# Nanobody variants against a gammaproteobacterial dihydroorotate dehydrogenase

The target is annotated as dihydroorotate dehydrogenase from Gammaproteobacteria, and the sequence may represent a single domain.

Target sequence: MYHLIYCTCPDQETAERIARQLISDKLAACVNILPGVSSIYEWQGQIEIAQEHLLLIKSQESLYATIETAIKALHPYQLPEIIAVAIERGSAEYLKWIDSCLSTD

Starting nanobody (VHH): DVQLVESGGGLVQAGGSLRLSCAASGFTFSDYNMYWGRQAPGKGREWVSGILNDGSYAAYASSVKGRFTISRDNAKNTLYLQMNNLKPEDTALYYCARPGDKPFGGIYWGQGTQVTVSS

The two are predicted to dock like this:
């Protein structure tokens, strides 16, 4: 089961640090970093806006817990956004490439 | 009020070791992940290492992995950084850090402790 994992970061340096760590540890095949994200949320009765970077992490279900643990140790937020969606479909050759990049359980 | 006080810095020759401490107060230490960062002269702040609130997992910047060990003692409200095989490029002001309570931001940093590694 392939996963697309979403994680937001406060800046490019944090996003690159997390991405590089996940790739070098073979926990992710690829991480996209998207700047220019506005996060709108309510905090203590007020609507707030934060400017962020979004990580799109390509991996698999069996590595999710390890990825979450690694991100939490690298991330400056106490409650970092880390959520996963199952990849329902992908091109067979691309998904096979993902497998080739990842460590075994 | 959140307070983070670093200590243990100093001058050391290359190849030497130092152990940094960060005394935390004003919050429930065991609820928070903790981090070490550093800032070399004329450079931006660099993340060095982080550890989960229960100490079960730690991560390191590639430049220090295998040489530095982060640890914590939740009974003493203290964060540690054991630095072995120090190199001149490790020269920096070292800070401990705690995440803010907001979902998307805020970081508390200590004042830092200076580490100088001579060649």

Residues are numbered sequentially along each chain, not by an antibody scheme. The structures and binding effects described here may be reasonable, but all are computed and none is measured.

## The site

The target presents a helical patch that includes R17, T69, A70, K72, A73 and L74, a loop containing P76, Y77, Q78, L79 and E81, and a strand surface carrying T8, S39, Y41, W43, E48, A50 and E52.

In the starting design, the binder's CDR2 and framework residue W47 cover the helical patch. CDR1 meets the loop and the backbone just before it, while CDR3 reaches across the loop to the strands. Each round is compared with the reference, the best design so far, which is initially the starting nanobody.

## CDR1 and CDR2 along the helical patch and loop

Round 1 combines Y32T and Y35R. Binder Y32 rests on target Q78, while binder Y35 hydrogen-bonds to the backbone of target K72 and H75 and lies against H75 and P76. The pair is predicted to be neutral, and the reference stands.

T32 only grazes Q78, and R35 keeps the H75 bond and the P76 contact. In CDR3, P103 gains target L79, F104 loses target S39 and E52, and I107 leaves P76. Gains and losses may offset each other, but the two swaps cannot be judged separately here.

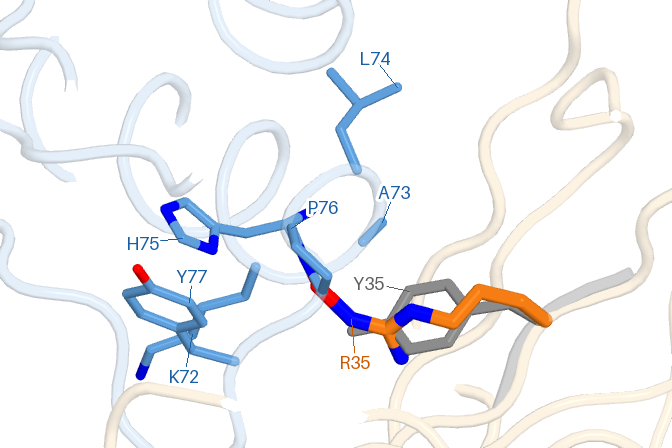
Y35R beside target K72 through Y77, with the old side chain in gray, the new one in orange and target residues in blue. Each close-up shows one of several predicted models, with close polar atoms joined by dashes; the text counts only contacts that most of the models share.

Round 2 makes the swap Y57N in CDR2, where the tyrosine lies across target T69, A70 and A73. By the model, the variant is less likely to bind, and it is set aside.

N57 reaches only T69. Binder A59 picks up A73, but binder Y35 loses its bond to the target K72 backbone. A broad ring probably covers these small helical side chains better than a short polar amide can.

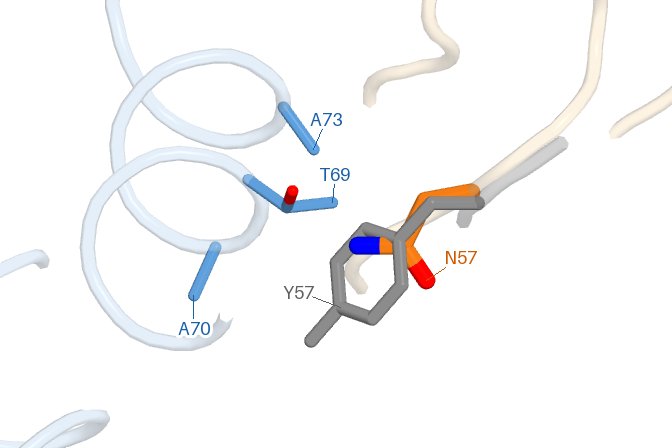
Y57N with target T69, A70 and A73.

Round 3 pairs Y35F with I107Y. Binder Y35 bonds to the backbone of target K72 and H75, and both it and binder I107 touch target P76. The combination is predicted to be beneficial and becomes the reference.

Lacking the hydroxyl, F35 gives up the backbone bonds and only brushes P76, while Y107 maintains contact with that proline. These contacts do not explain the gain, and this round alone cannot assign it to either swap.

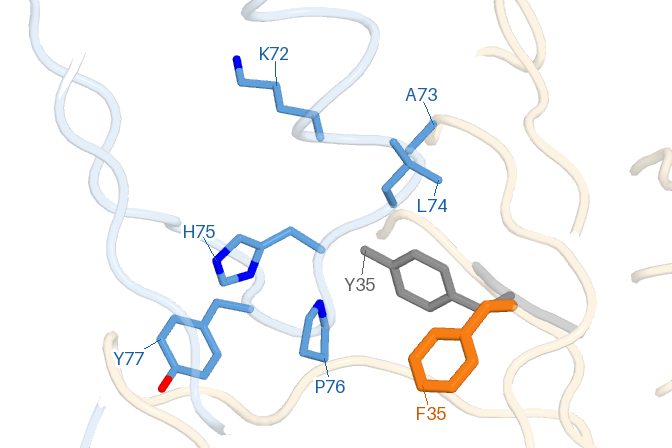
Y35F alongside the target stretch from K72 to Y77.

## Around target W43 and Q78

Round 4 tries P103I in CDR3, where the proline sits against target W43. The swap is predicted to be deleterious and is not kept.

I103 touches target Y41 and L79 as well as W43, so wider contact is not enough. Proline restricts the backbone, and its value here may lie in holding the shape of CDR3.

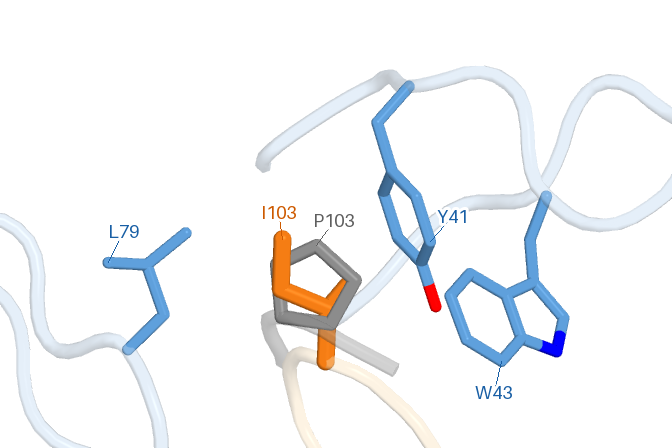
P103I with target Y41, W43 and L79.

Round 5 introduces Y32S, replacing the CDR1 ring that leans on target Q78. The predicted effect is neutral, so the reference keeps its tyrosine.

S32 hardly reaches Q78, and binder Y107 gains a hydrogen bond to target R17. Together with round 1, this suggests that the ring at position 32 contributes little, or that its loss is easily offset.

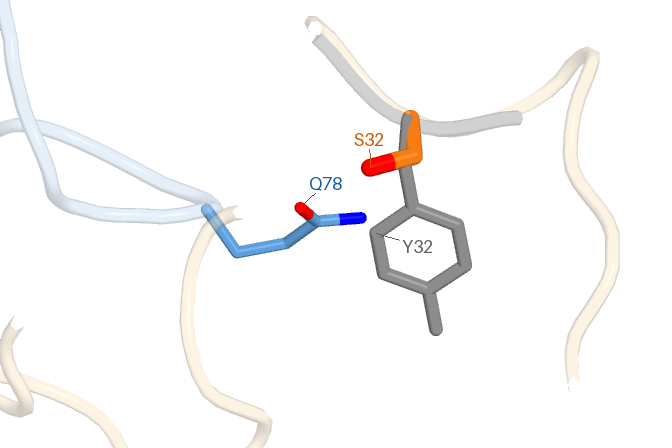
Y32S next to target Q78.

Round 6 tests D31E at a binder position that makes a backbone hydrogen bond to target Q78. The model finds the variant about as likely to bind as the reference, which stays in place.

E31 makes the same bond, and binder P103 adds a contact with target Y41. A bond made through the main chain is plausibly indifferent to a longer side chain.

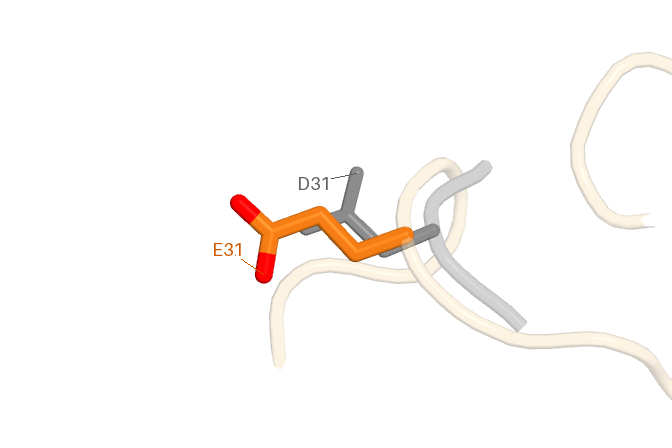
D31E, with no target residue near enough to be drawn.

## CDR3 and CDR1 across the strands and loop

Round 7 brings in F104R. The binder's phenylalanine lies against target Y41, E52 and Y77. This swap is predicted to be beneficial, and the new reference carries F35, R104 and Y107.

R104 retains those neighbours, extends to target S39 and A50, hydrogen-bonds to T8 and forms salt bridges with E52 and E81. Binder A59 also gains target A73, and binder P103 gains Y41. Arginine likely suits this mixed aromatic and acidic surface because its long stem can lie along the tyrosines while its charged tip pairs with the glutamates.

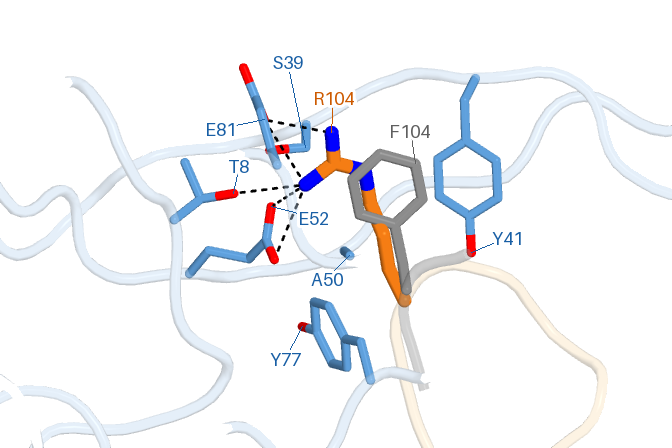
F104R among target T8, S39, Y41, A50, E52, Y77 and E81.

Round 8 adds a side chain with G100S, at a CDR3 glycine that has no persistent contact with the target. The change is predicted to be neutral and is not carried forward.

S100 skims target Q78. Binder P103 gains a backbone hydrogen bond to target Y41, while R104 loses its bond to target T8, perhaps an even trade.

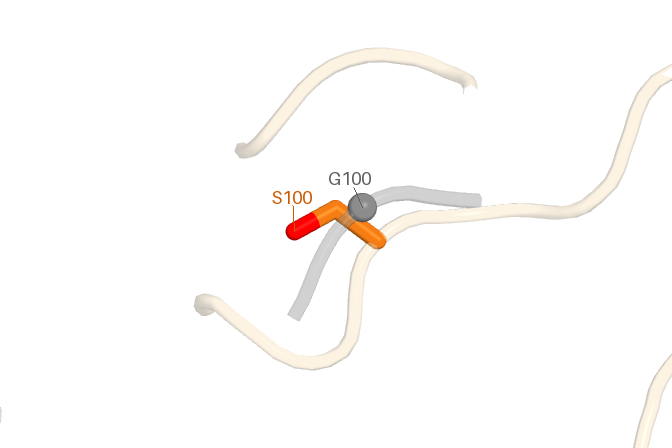
G100S, with no target residue within drawing range.

Round 9 applies D31S to the CDR1 aspartate whose backbone bonds to target Q78. Predicted binding is essentially unchanged, as is the reference.

S31 preserves the bond. Since aspartate, glutamate and serine fare alike, a negative charge seems unnecessary here.

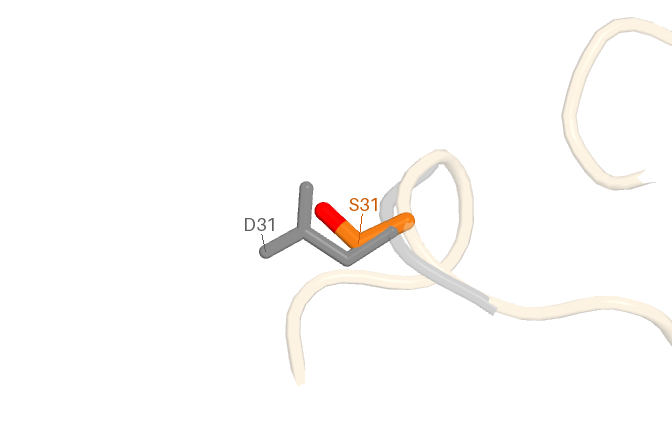
D31S, shown without target residues because none lies close enough.

Round 10 makes the swap P99V, where the binder's proline rests along target P76, Y77 and Q78. The model rates this variant less likely to bind, and P99 stays.

V99 touches the same loop residues. Binder N33 gains a bond to the target K72 backbone and F35 meets target L74, while A59 loses target A73. The contacts offer no clear cause, but proline may help set the path of CDR3 in a way valine cannot.

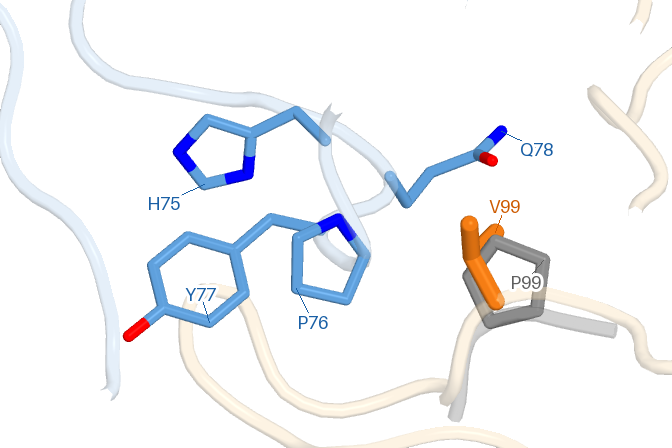
P99V against target H75, P76, Y77 and Q78.

Round 11 tries K102H. The binder's lysine lies against target W43 and E48 and forms a salt bridge with the latter. The swap is predicted to be neutral, and the reference retains lysine.

H102 touches target Y41, W43 and E48, with a hydrogen bond replacing the salt bridge. Elsewhere, binder N33 bonds to the target K72 backbone, A59 loses target A73, and R104 loses target T8 and S39. Histidine may serve because it still offers both a surface for the tryptophan and a polar partner for the glutamate.

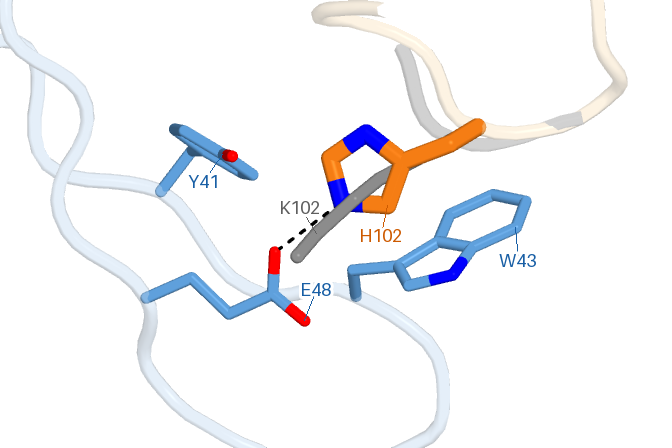
K102H with target Y41, W43 and E48.

## Contacts near target A73, P76 and E52

Round 12 combines G50D in CDR2 with Y107F in CDR3. Binder G50 makes only glancing contact with target A73, and Y107 rests on target P76. The pair is predicted to be strongly deleterious and is dropped.

The model cannot place this binder reliably, so there are no new contacts to interpret. One possibility is that aspartate forces bulk and charge into a tight, nonpolar space near A73. Neither swap is tested alone, however, so Y107F may contribute.

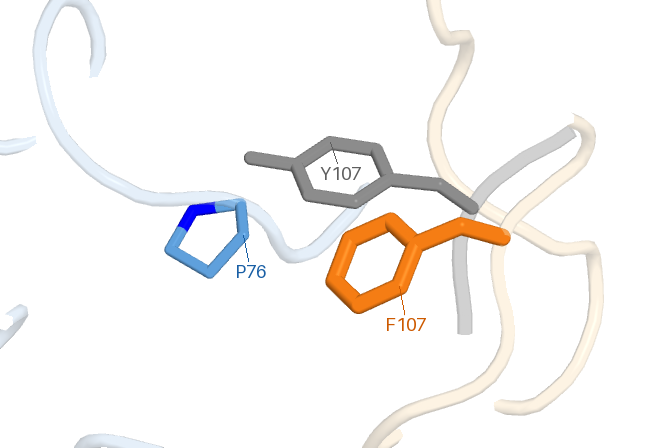
Y107F beside target P76.

Round 13 tests R104Y. The binder's arginine pairs with target E52 and E81, bonds to T8 and lies against S39, Y41, A50 and Y77. By the model, the tyrosine variant is less likely to bind, so R104 remains.

Y104 keeps S39, Y41 and Y77 and hydrogen-bonds to E81, but the salt bridges and the T8 bond are gone, as is binder A59's contact with target A73. With both phenylalanine and tyrosine trailing arginine, positive charge and reach are the likely advantages.

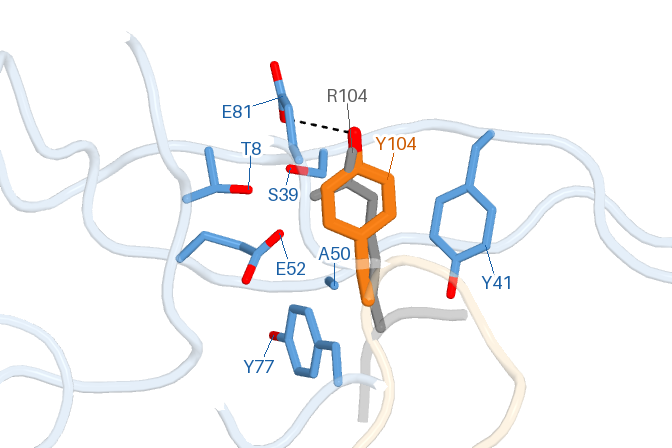
R104Y among target T8, S39, Y41, A50, E52, Y77 and E81.

Round 14 makes the swap Y107I, returning the starting residue to a binder position where tyrosine touches target P76. The change is predicted to be beneficial, and this design, with F35 and R104, becomes the reference.

I107 has only marginal contact with P76, so the contacts do not account for the improvement. The result suggests that the gain in round 3 comes from Y35F. That remains an inference, since position 104 differs between the two comparisons.

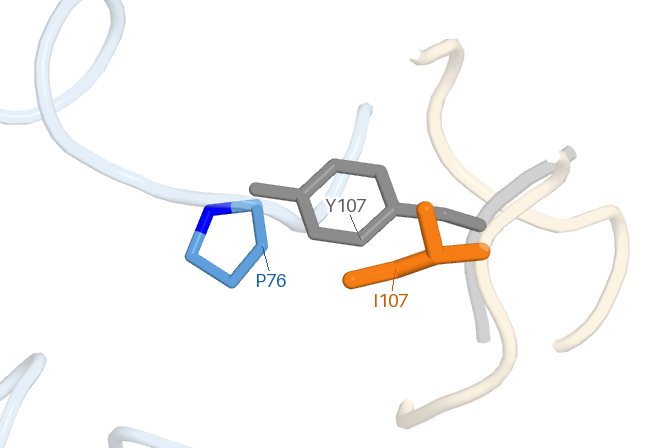
Y107I next to target P76.

## CDR3 at target Y41 and W43

Round 15 changes two neighbours with K102T and P103M. Binder K102 touches target W43 and pairs with E48, while binder P103 sits against Y41 and W43. The model makes this variant far less likely to bind, and the reference holds.

T102 only brushes target W43 and Y77 and has no salt bridge. M103 lies against target S39, Y41, A50, E52 and Y77, the surface R104 uses in the reference. Binder G100 gains main-chain bonds with target P76 and Q78, but P99 loses P76 and R104 loses its bond to T8. The pattern suggests a rearranged CDR3 with a poorer hold on W43, though the cost cannot be divided between the swaps.

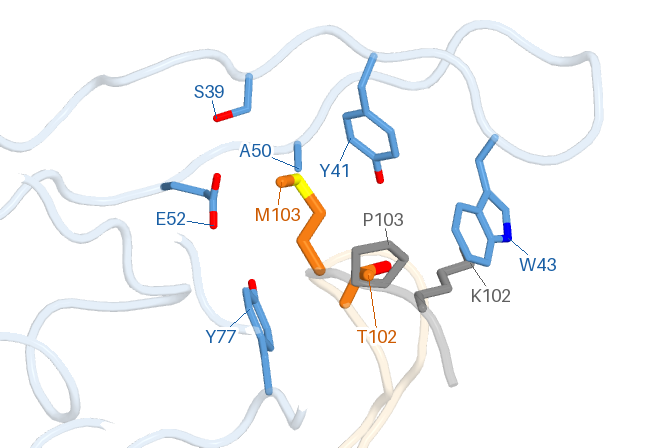
P103M and K102T, with the old binder laid onto the new pose, near target S39, Y41, W43, A50, E52 and Y77.

Round 16 applies P103I to the current reference, in which the proline touches target Y41 and W43. The swap is predicted to be deleterious and is not adopted.

I103 keeps both aromatic neighbours, and only binder A59's contact with target A73 disappears. Isoleucine falls short in two backgrounds despite equal or wider contact of its own, which supports a role for proline in shaping the loop.

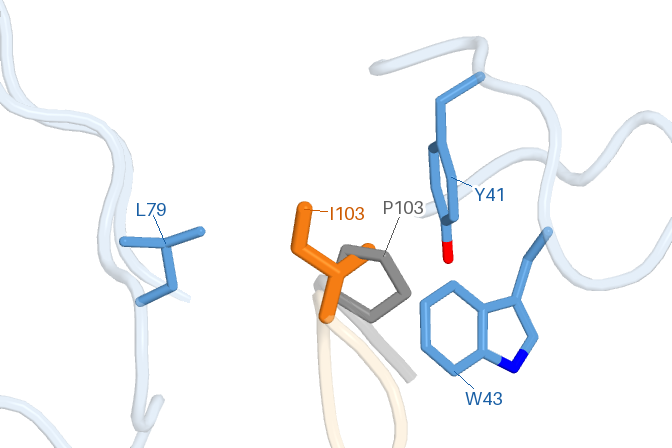
P103I near target Y41, W43 and L79.

## The whole interface

The best design is the reference from round 14, which differs from the start by Y35F and F104R. Its interface is modelled with confidence, and it is predicted to be far more likely to bind than the starting nanobody.

Final sequence: DVQLVESGGGLVQAGGSLRLSCAASGFTFSDYNMFWGRQAPGKGREWVSGILNDGSYAAYASSVKGRFTISRDNAKNTLYLQMNNLKPEDTALYYCARPGDKPRGGIYWGQGTQVTVSS

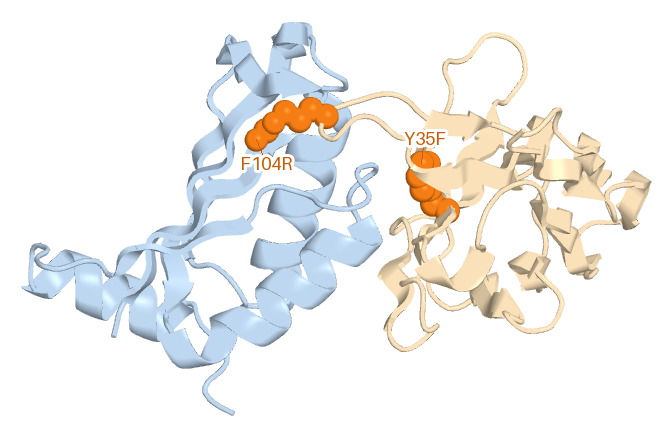
The final complex, with the target in pale blue, the binder in pale orange and the side chains that differ from the start as orange spheres.

On the strands, the predictions favor arginine at binder position 104, where it can lie against target Y41 and Y77 and pair with E52 and E81. They also favor proline at binder positions 99 and 103, facing the target loop and the Y41 and W43 rings respectively. Position 102 appears to want a side chain that both touches target W43 and bonds to E48, as lysine and histidine do.

On the helical patch, the model prefers the broad ring of binder Y57 to a short amide, with the untested W47, L52 and A59 completing the nonpolar cover. Near target P76, it prefers isoleucine to tyrosine at binder position 107, and probably phenylalanine to tyrosine at 35. Binder positions 31, 32 and 100 tolerate the swaps tried, with no predicted gain.

The predictions argue against replacing either CDR3 proline with a branched side chain, shortening Y57 to asparagine or putting an aromatic ring at 104. They weigh most heavily against two combinations, G50D with Y107F and K102T with P103M.